# A nanobody against the DUF4177 protein of Metallibacterium

The surface this nanobody covers is an alanine-rich helix with a neighbouring strand and loop, on a DUF4177 domain-containing protein from Metallibacterium.

Target sequence: MRAGHFFHIENANMTADDIRFEYQVIQLKPAFIGGVTDDALQAALNAAGREGWELVQILYAQNPDLGMRLVCKRAR

Starting nanobody: QVKLEESGGGLVQAGGSLRLSCAASGSISSIYFMGWFRQAPGKEREFVADIFWSKGSTYYADSVKGRFTIYRDNYKNTVYLQMNSLKPEDTAVYYCNALDLEGAEQYWGQGTQVTVSS

Predicted structure:
Amino acid sequence: MRAGHFFHIENANMTADDIRFEYQVIQLKPAFIGGVTDDALQAALNAAGREGWELVQILYAQNPDLGMRLVCKRAR
Amino acid sequence: QVKLEESGGGLVQAGGSLRLSCAASGSISSIYFMGWFRQAPGKEREFVADIFWSKGSTYYADSVKGRFTIYRDNYKNTVYLQMNSLKPEDTAVYYCNALDLEGAEQYWGQGTQVTVSS
Repeated sequence: MRAGHFFHIENANMTADDIRFEYQVIQLKPAFIGGVTDDALQAALNAAGREGWELVQILYAQNPDLGMRLVCKRAR
Repeated sequence: QVKLEESGGGLVQAGGSLRLSCAASGSISSIYFMGWFRQAPGKEREFVADIFWSKGSTYYADSVKGRFTIYRDNYKNTVYLQMNSLKPEDTAVYYCNALDLEGAEQYWGQGTQVTVSS
């Protein structure tokens, strides 16, 4: 039963058609082949999180010089 | 080498205002965000506010919402923090913080003291 009158159940009635997402890709390009440090990655993730972005996936380029792409989403 | 230079700190009475600035110089080229953290004596460093370069969106810690405003000058890679209605609890060293996507590197300023007297 997903009726909305059980105080806080109203969120359970949402469908995919009721939710829209916007997406952002953040590319971190390290200066050296050693890759992106945990410190820089965490700073990027925490900043994105403050603006409401949720990490969906990290994409790594086969060429490590191109670093990584953080694919993020948030509800509209 | 990138350097962040803060200015604008000082001593102010409760209820007063200050404006901090932070200028990025050197080889910074693709700013993701710039912003401010603060640290009071004996406490952990805490987030204050930031601004994202691509869209200009801003975010604030709950403790400063409605009192502080962050804004930027794109031409100078400079961010400002207007601090109004200051309280003794705002007393801290304020640090500028930035992340450059090119080189994937985080930067911190040396800090500027803000002291709010009752």

The target's helix presents A40, A43, A44 and A47, flanked by D39 at one end and R50 and E51 at the other. The strand carries Q24, I26 and L28 and leads into a loop at K29, P30 and A31, while R74 lies on another strand. Nanobody numbering is sequential along the chain.

All structures and binding outcomes here are computed, and none is measured. Each round mutates the current lead, initially the starting nanobody, and is compared with it.

## The CDR loops across the site

Round 1. Nanobody K55 in CDR2 sits near the like-charged target R74. In CDR3, G103 makes a backbone hydrogen bond with target K29, and E105 has no steady contact. What do K55N, G103T and E105Y do together?

Prediction: The modelled interaction gets weaker. The variant has no reliable placement on the target, so contacts cannot show which mutation is responsible.

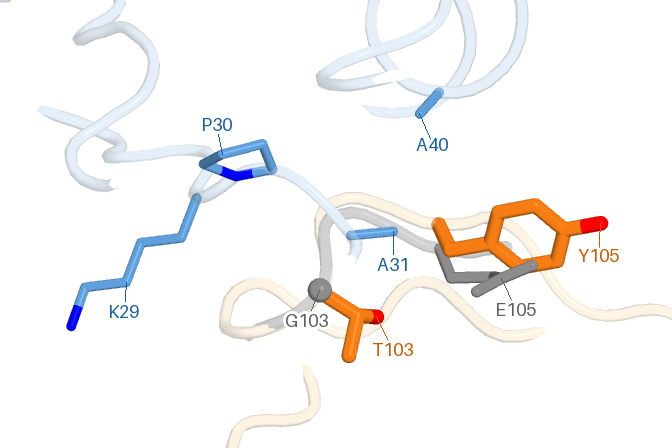
G103T and E105Y near target K29, P30, A31 and A40, with old side chains gray, new ones orange and target residues blue. These views use one predicted model apiece and draw its polar contacts as dashes; a bond that most other predictions lack is treated as absent in the text.

Round 2. In CDR1, Y32 rests against target I26 and A47, and F33 against A47. How does the nanobody fare with Y32R and F33K, plus K55G near target R74?

Prediction: Binding is predicted to weaken sharply, and no clear pose emerges. Charged side chains probably suit this nonpolar patch poorly, though the mutations are not tested separately.

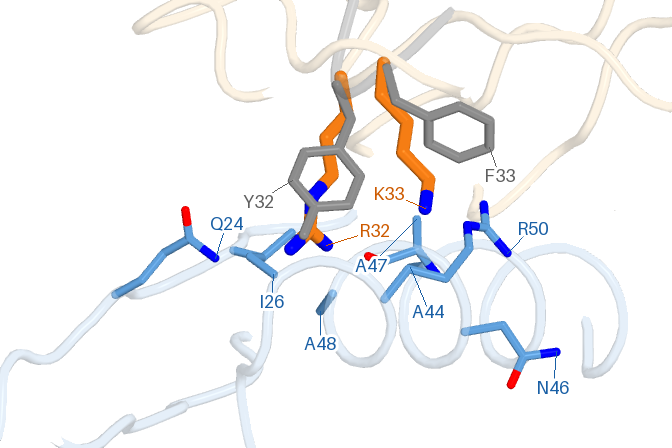
Y32R and F33K near target I26, A47 and R50, with the variant laid onto the earlier design's pose.

Round 3. What happens with Y32N alone, which replaces the ring lying on target I26 and A47?

Prediction: This is expected to hurt badly, leaving the binding mode uncertain. Asparagine is short and polar, and likely cannot cover the hydrophobic surface between strand and helix as an aromatic ring does.

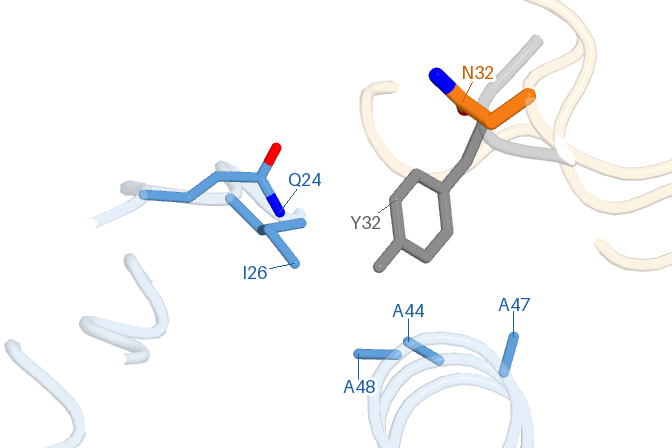
Y32N beside target I26, A44 and A47.

Round 4. Nanobody F33 touches target A47, Y59 in CDR2 lies against target R50, and G103 pairs with the K29 backbone. What comes of F33Y, Y59S and G103L?

Prediction: The set is predicted to strengthen binding and becomes the current lead. Y33 keeps the A47 contact and S59 still touches R50, while L103 meets target A31 but lacks the bond to K29. These contacts do not single out a source of the gain.

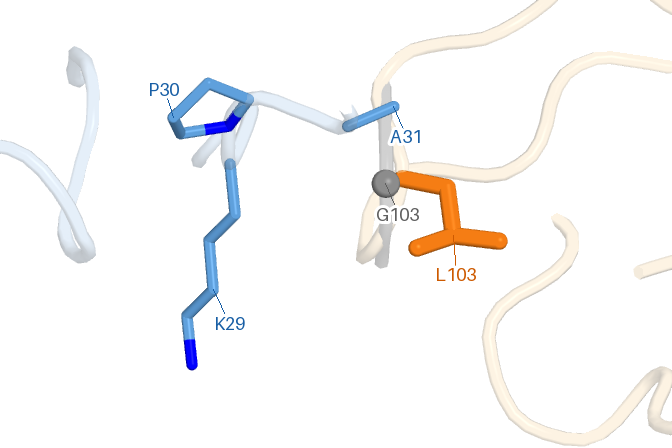
G103L beside target K29, P30 and A31.

## The alanine face of the helix

Round 5. L99 in CDR3 sits on target A40, A43 and A44. What is the effect of L99V?

Prediction: The modelled interaction gets much weaker. V99 only grazes A43, although nanobody Y32 gains contact with A44. Alanines project very little from a helix, so the binder probably has to supply the reach, and valine is a carbon shorter than leucine.

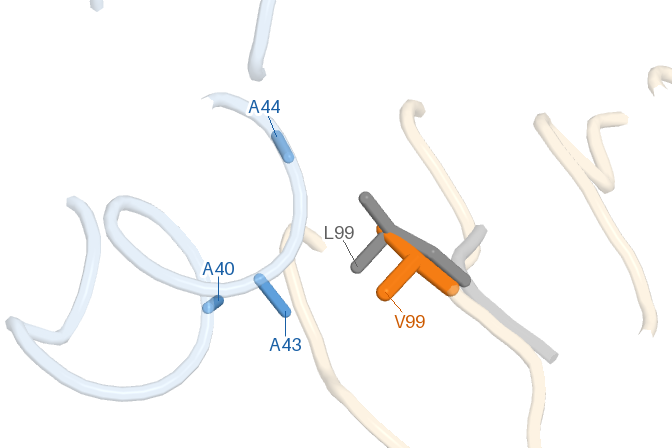
L99V facing target A40, A43 and A44.

Round 6. F52 in CDR2 contacts target A47 and E51, K55 has no steady partner in this lead, and L99 covers the helix alanines. What about F52M, K55L and L99W?

Prediction: A large loss of binding is expected, with no dependable pose. Tryptophan may be too bulky at 99, but losing the F52 ring or changing K55 could matter as much.

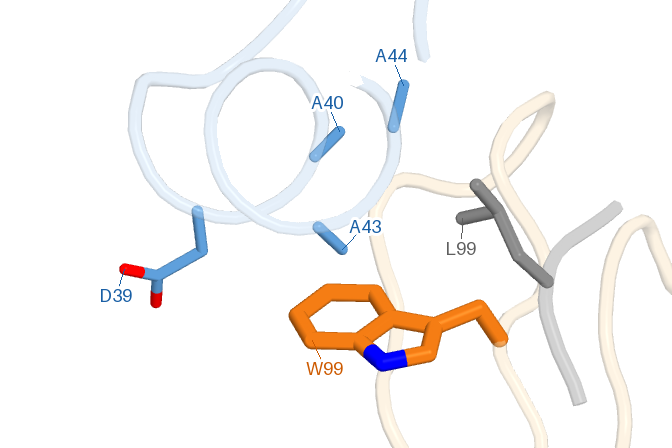
L99W facing target D39, A40, A43 and A44.

Round 7. Nanobody Y33 rests on target A47. How does Y33R compare?

Prediction: Arginine is predicted to weaken binding greatly, and the complex has no well-defined arrangement. The mutation trades a flat ring for a positive charge near both a methyl group and target R50, a plausible mismatch.

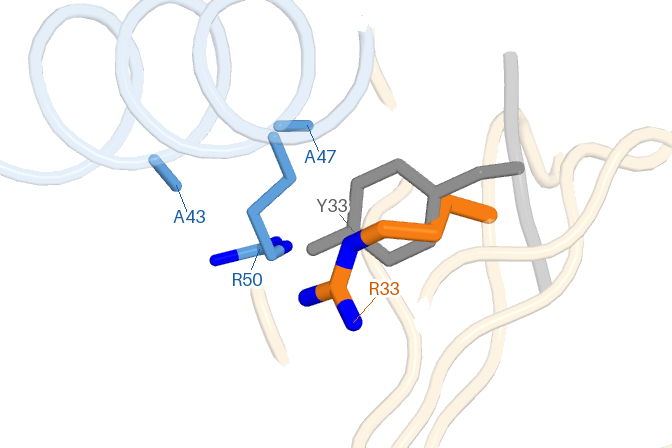
Y33R near target A43, A47 and R50.

Round 8. Y32 covers target I26 and A47, while E102 in CDR3 lies along target K29 and forms a salt bridge with it. What follows from Y32R with E102W?

Prediction: The pair is expected to hurt severely and yields no trustworthy pose. Losing the ring at 32 could be enough, as round 3 suggests, so the value of the salt bridge stays unclear.

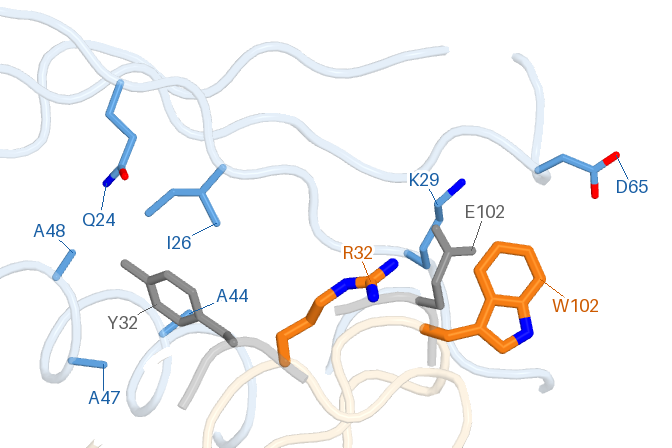
E102W and Y32R with target I26, K29 and A47.

## CDR3 along the strand and loop

Round 9. Nanobody L103 touches target A31. What does L103G, a return to the starting residue, do?

Prediction: The modelled interaction gets stronger, and this becomes the current lead, retaining F33Y and Y59S. G103 regains its backbone hydrogen bond with K29. Meanwhile nanobody A104 loses its own bond to K29, and L101 lifts off target I26 and L28. Glycine's flexibility may let the loop pair more comfortably with the target backbone. The gain in round 4 therefore seems to come from one or both of its other mutations.

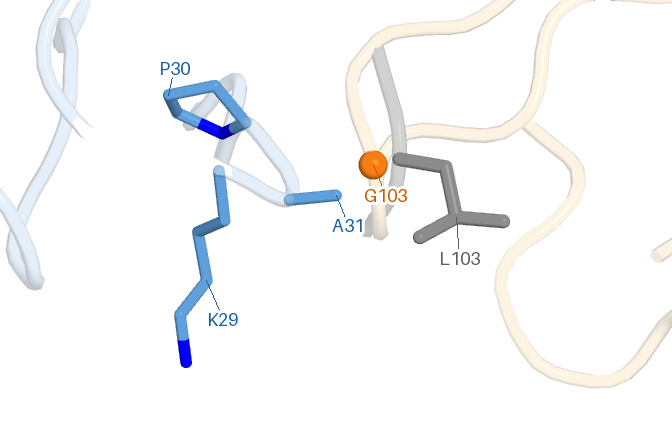
L103G beside target K29, P30 and A31.

Round 10. L101 in CDR3 also makes a backbone hydrogen bond with target K29. What happens with L101R?

Prediction: Predicted binding falls steeply. R101 keeps that bond and nanobody A104 recovers one, but Y32 loses target A47 and K55 is no longer close to R74. A charge beside target I26 and L28 may be unfavorable, though the contacts explain the size of the drop poorly.

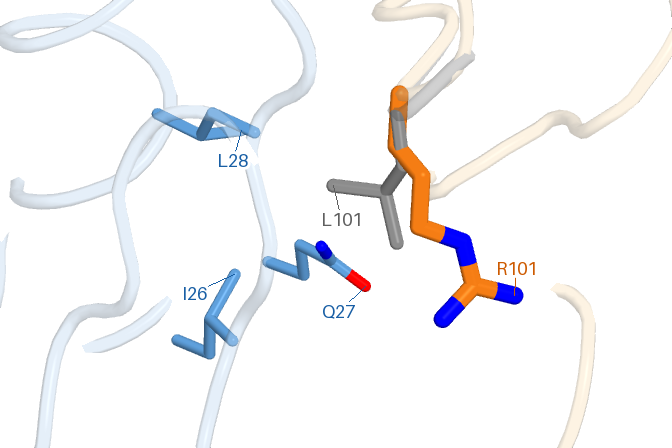
L101R beside target I26, Q27 and L28.

Round 11. D50 in CDR2 forms a salt bridge with target R50, F52 contacts target A47 and E51, and L101 bonds to K29. How do D50S, F52Y and L101M fare?

Prediction: They are predicted to weaken binding. Y52 keeps its packing and adds a hydrogen bond to the A47 backbone, M101 keeps its bond and reaches target L28, and nanobody A104 bonds to K29. However, neither S50 nor S59 now holds target R50, a loss that may outweigh the additions.

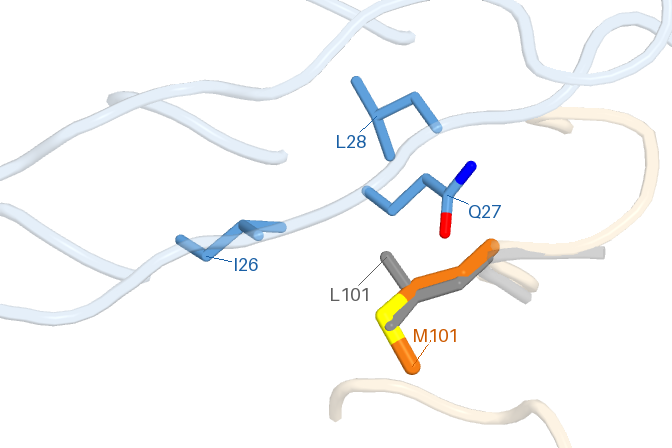
L101M beside target I26, Q27 and L28.

## CDR2 and the charged end of the helix

Round 12. Y32 lies on target I26 and A47. In this lead K55 hydrogen-bonds to target Q24 while near R74, and T58 in CDR2 just brushes target E51. What do Y32I, K55Y and T58Y bring?

Prediction: The modelled interaction becomes far weaker, without a settled pose. Hydrophobicity alone may not suffice at 32, but the new CDR2 tyrosines could also be the cause.

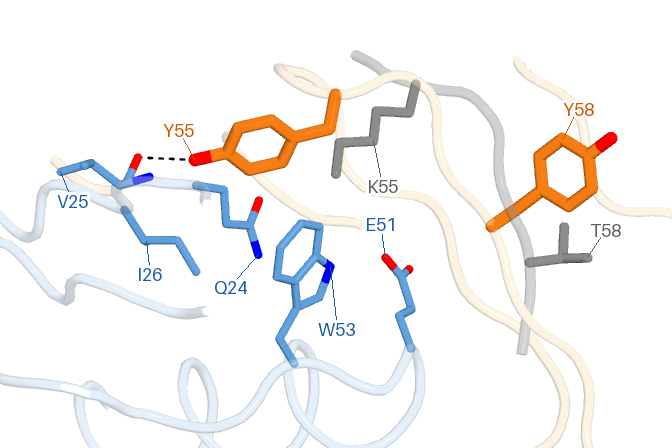
K55Y and T58Y near target Q24, I26, E51 and W53.

Round 13. T58 skims target E51, L101 pairs with the K29 backbone, and Q106 in CDR3 touches target A43. What is the result of T58V, L101Y and Q106K?

Prediction: The combination is expected to hurt greatly. With its placement uncertain, there are no contacts to explain why.

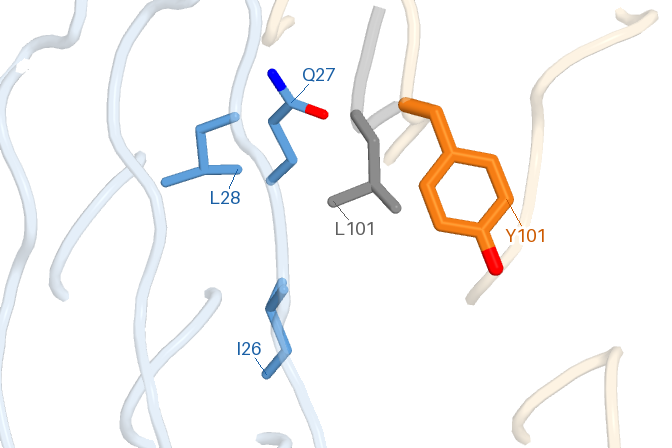
L101Y beside target I26, Q27 and L28, with the variant laid onto the earlier design's pose.

Round 14. Y32 covers target I26 and A47, F52 contacts A47 and E51, and S59 touches target R50 and hydrogen-bonds to its backbone. What about Y32F, F52R and S59G?

Prediction: Weaker binding is predicted. F32 keeps the tyrosine's contacts, and R52 gains a salt bridge with E51 and a hydrogen bond to target Q24. Nanobody L99 also reaches A40, and A104 bonds to K29. But R52 leaves A47 and G59 has no steady contact, so the new bonds may not repay the lost packing.

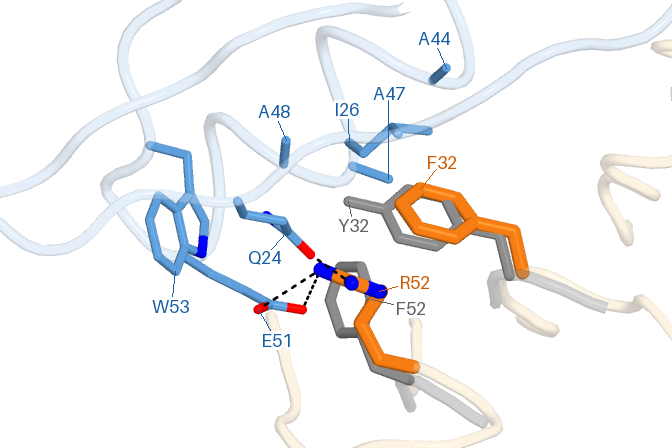
Y32F and F52R with target Q24, I26, A47 and E51.

Round 15. K55 bonds to target Q24 near R74, and E102 forms a salt bridge with target K29. How does the lead respond to K55I and E102W?

Prediction: The modelled interaction gets much weaker, and no firm pose remains. Both mutations remove a polar partner for the target, and either could be responsible.

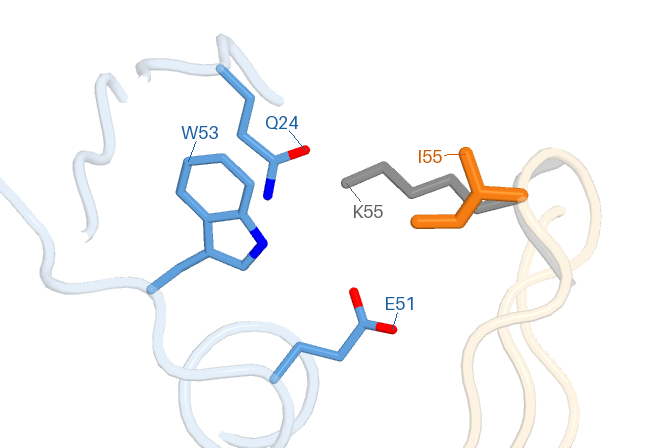
K55I near target Q24, E51 and W53, with the variant laid onto the earlier design's pose.

Round 16. F52 lies on target A47 and E51, K55 bonds to Q24, and S59 holds R50. What do F52L, K55N and S59Y do?

Prediction: They are predicted to weaken binding markedly and leave the docking unresolved. Leucine may cover the helix less well than phenylalanine, though its effect is not isolated.

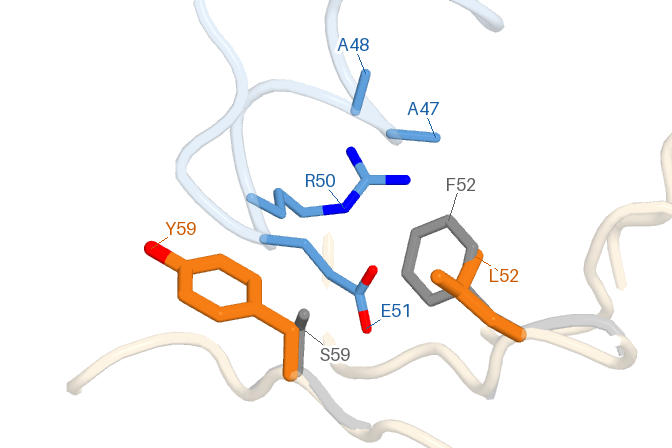
F52L and S59Y near target A47, R50 and E51, with the variant laid onto the earlier design's pose.

Round 17. Suppose K55N and S59Y, at the residues bonding to target Q24 and R50, come with G103V, at the glycine paired with K29. What then?

Prediction: This is expected to hurt. N55 has no steady contact, Y59 touches R50 without the hydrogen bond, and V103 swaps its K29 bond for contact with target A31. Nanobody S57 also loses its bond to E51. These losses probably outweigh the new links from nanobody L99, L101 and A104 to target A40, I26 and K29, respectively.

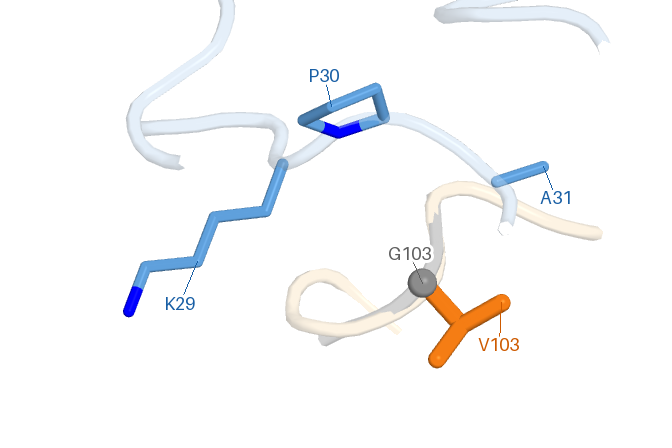
G103V beside target K29, P30 and A31.

## Along the length of the helix

Round 18. Y33 rests on target A47, G103 bonds to K29, and Q106 touches A43. How do Y33F, G103V and Q106D compare with the lead?

Prediction: A large drop in binding is predicted. F33 keeps A47, V103 again trades its bond for A31, and D106 lies against target D39. Nanobody L99 gains A40 and A104 bonds to K29. Repulsion between the aspartates is a plausible contributor, but is not tested alone.

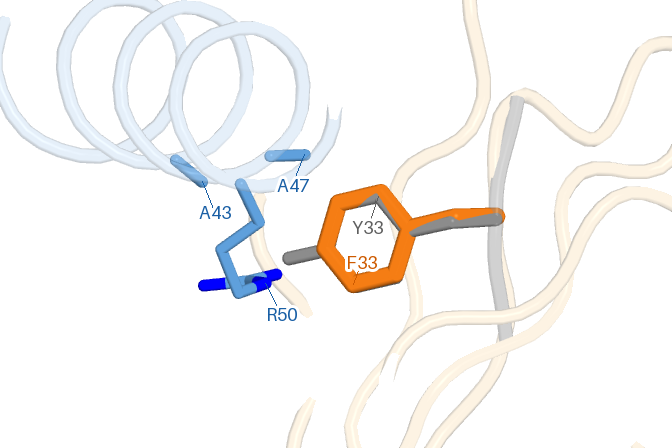
Y33F near target A43, A47 and R50.

Round 19. S59 touches target R50 and bonds to its backbone, while L99 sits on target A43 and A44 in this lead. What is the effect of S59I with L99F?

Prediction: The modelled interaction gets stronger, making this the current lead. I59 gives up the hydrogen bond but lies against both R50 and E51, and F99 spans target L28, A40, A43 and A44. Nanobody Y32 gains A44, and A104 gains P30. Fuller nonpolar coverage is the likely reason, though the credit cannot be divided between the mutations.

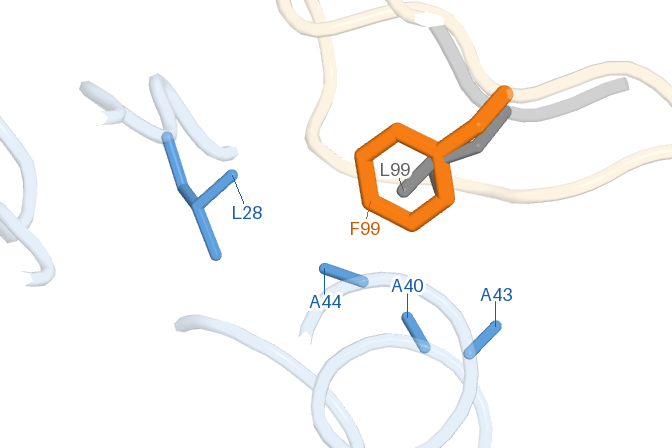
L99F against target L28, A40, A43 and A44.

## What this surface wants from a binder

The best design overall is the lead from round 19, which differs from the start by F33Y, Y59I and L99F. It is predicted to bind far more strongly than the starting nanobody, and its interface is modelled with confidence.

Final nanobody: QVKLEESGGGLVQAGGSLRLSCAASGSISSIYYMGWFRQAPGKEREFVADIFWSKGSTIYADSVKGRFTIYRDNYKNTVYLQMNSLKPEDTAVYYCNAFDLEGAEQYWGQGTQVTVSS

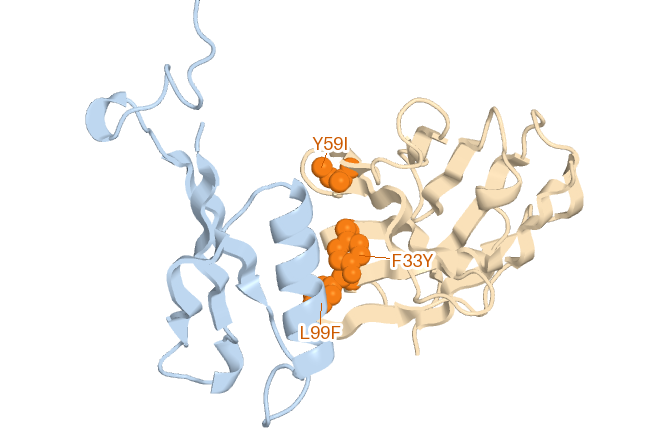
The final complex, with the target pale blue, the nanobody pale orange and side chains that differ from the start as orange spheres.

The predictions favor aromatic rings over the target's alanines and nearby I26 and L28, supplied by nanobody Y32, Y33, F52 and F99. Position 99 seems to need reach: valine does poorly, while phenylalanine is part of the best design. Tryptophan there appears only in an unfavorable combination.

At the charged end of the helix, the favored design keeps nanobody D50 paired with target R50 and S57 bonded to E51, with framework F47 against R50 and I59 against both. Along the loop, it uses the backbones of L101 and G103 to bind target K29, and glycine is preferred to leucine at 103. K55 stays despite neighbouring target R74, but it is never mutated alone, so its value is uncertain.

The predictions argue most clearly against asparagine at 32, arginine at 33 or 101, and a shorter side chain at 99. More tentatively, they discourage removing the D50 salt bridge or placing an acid beside target D39.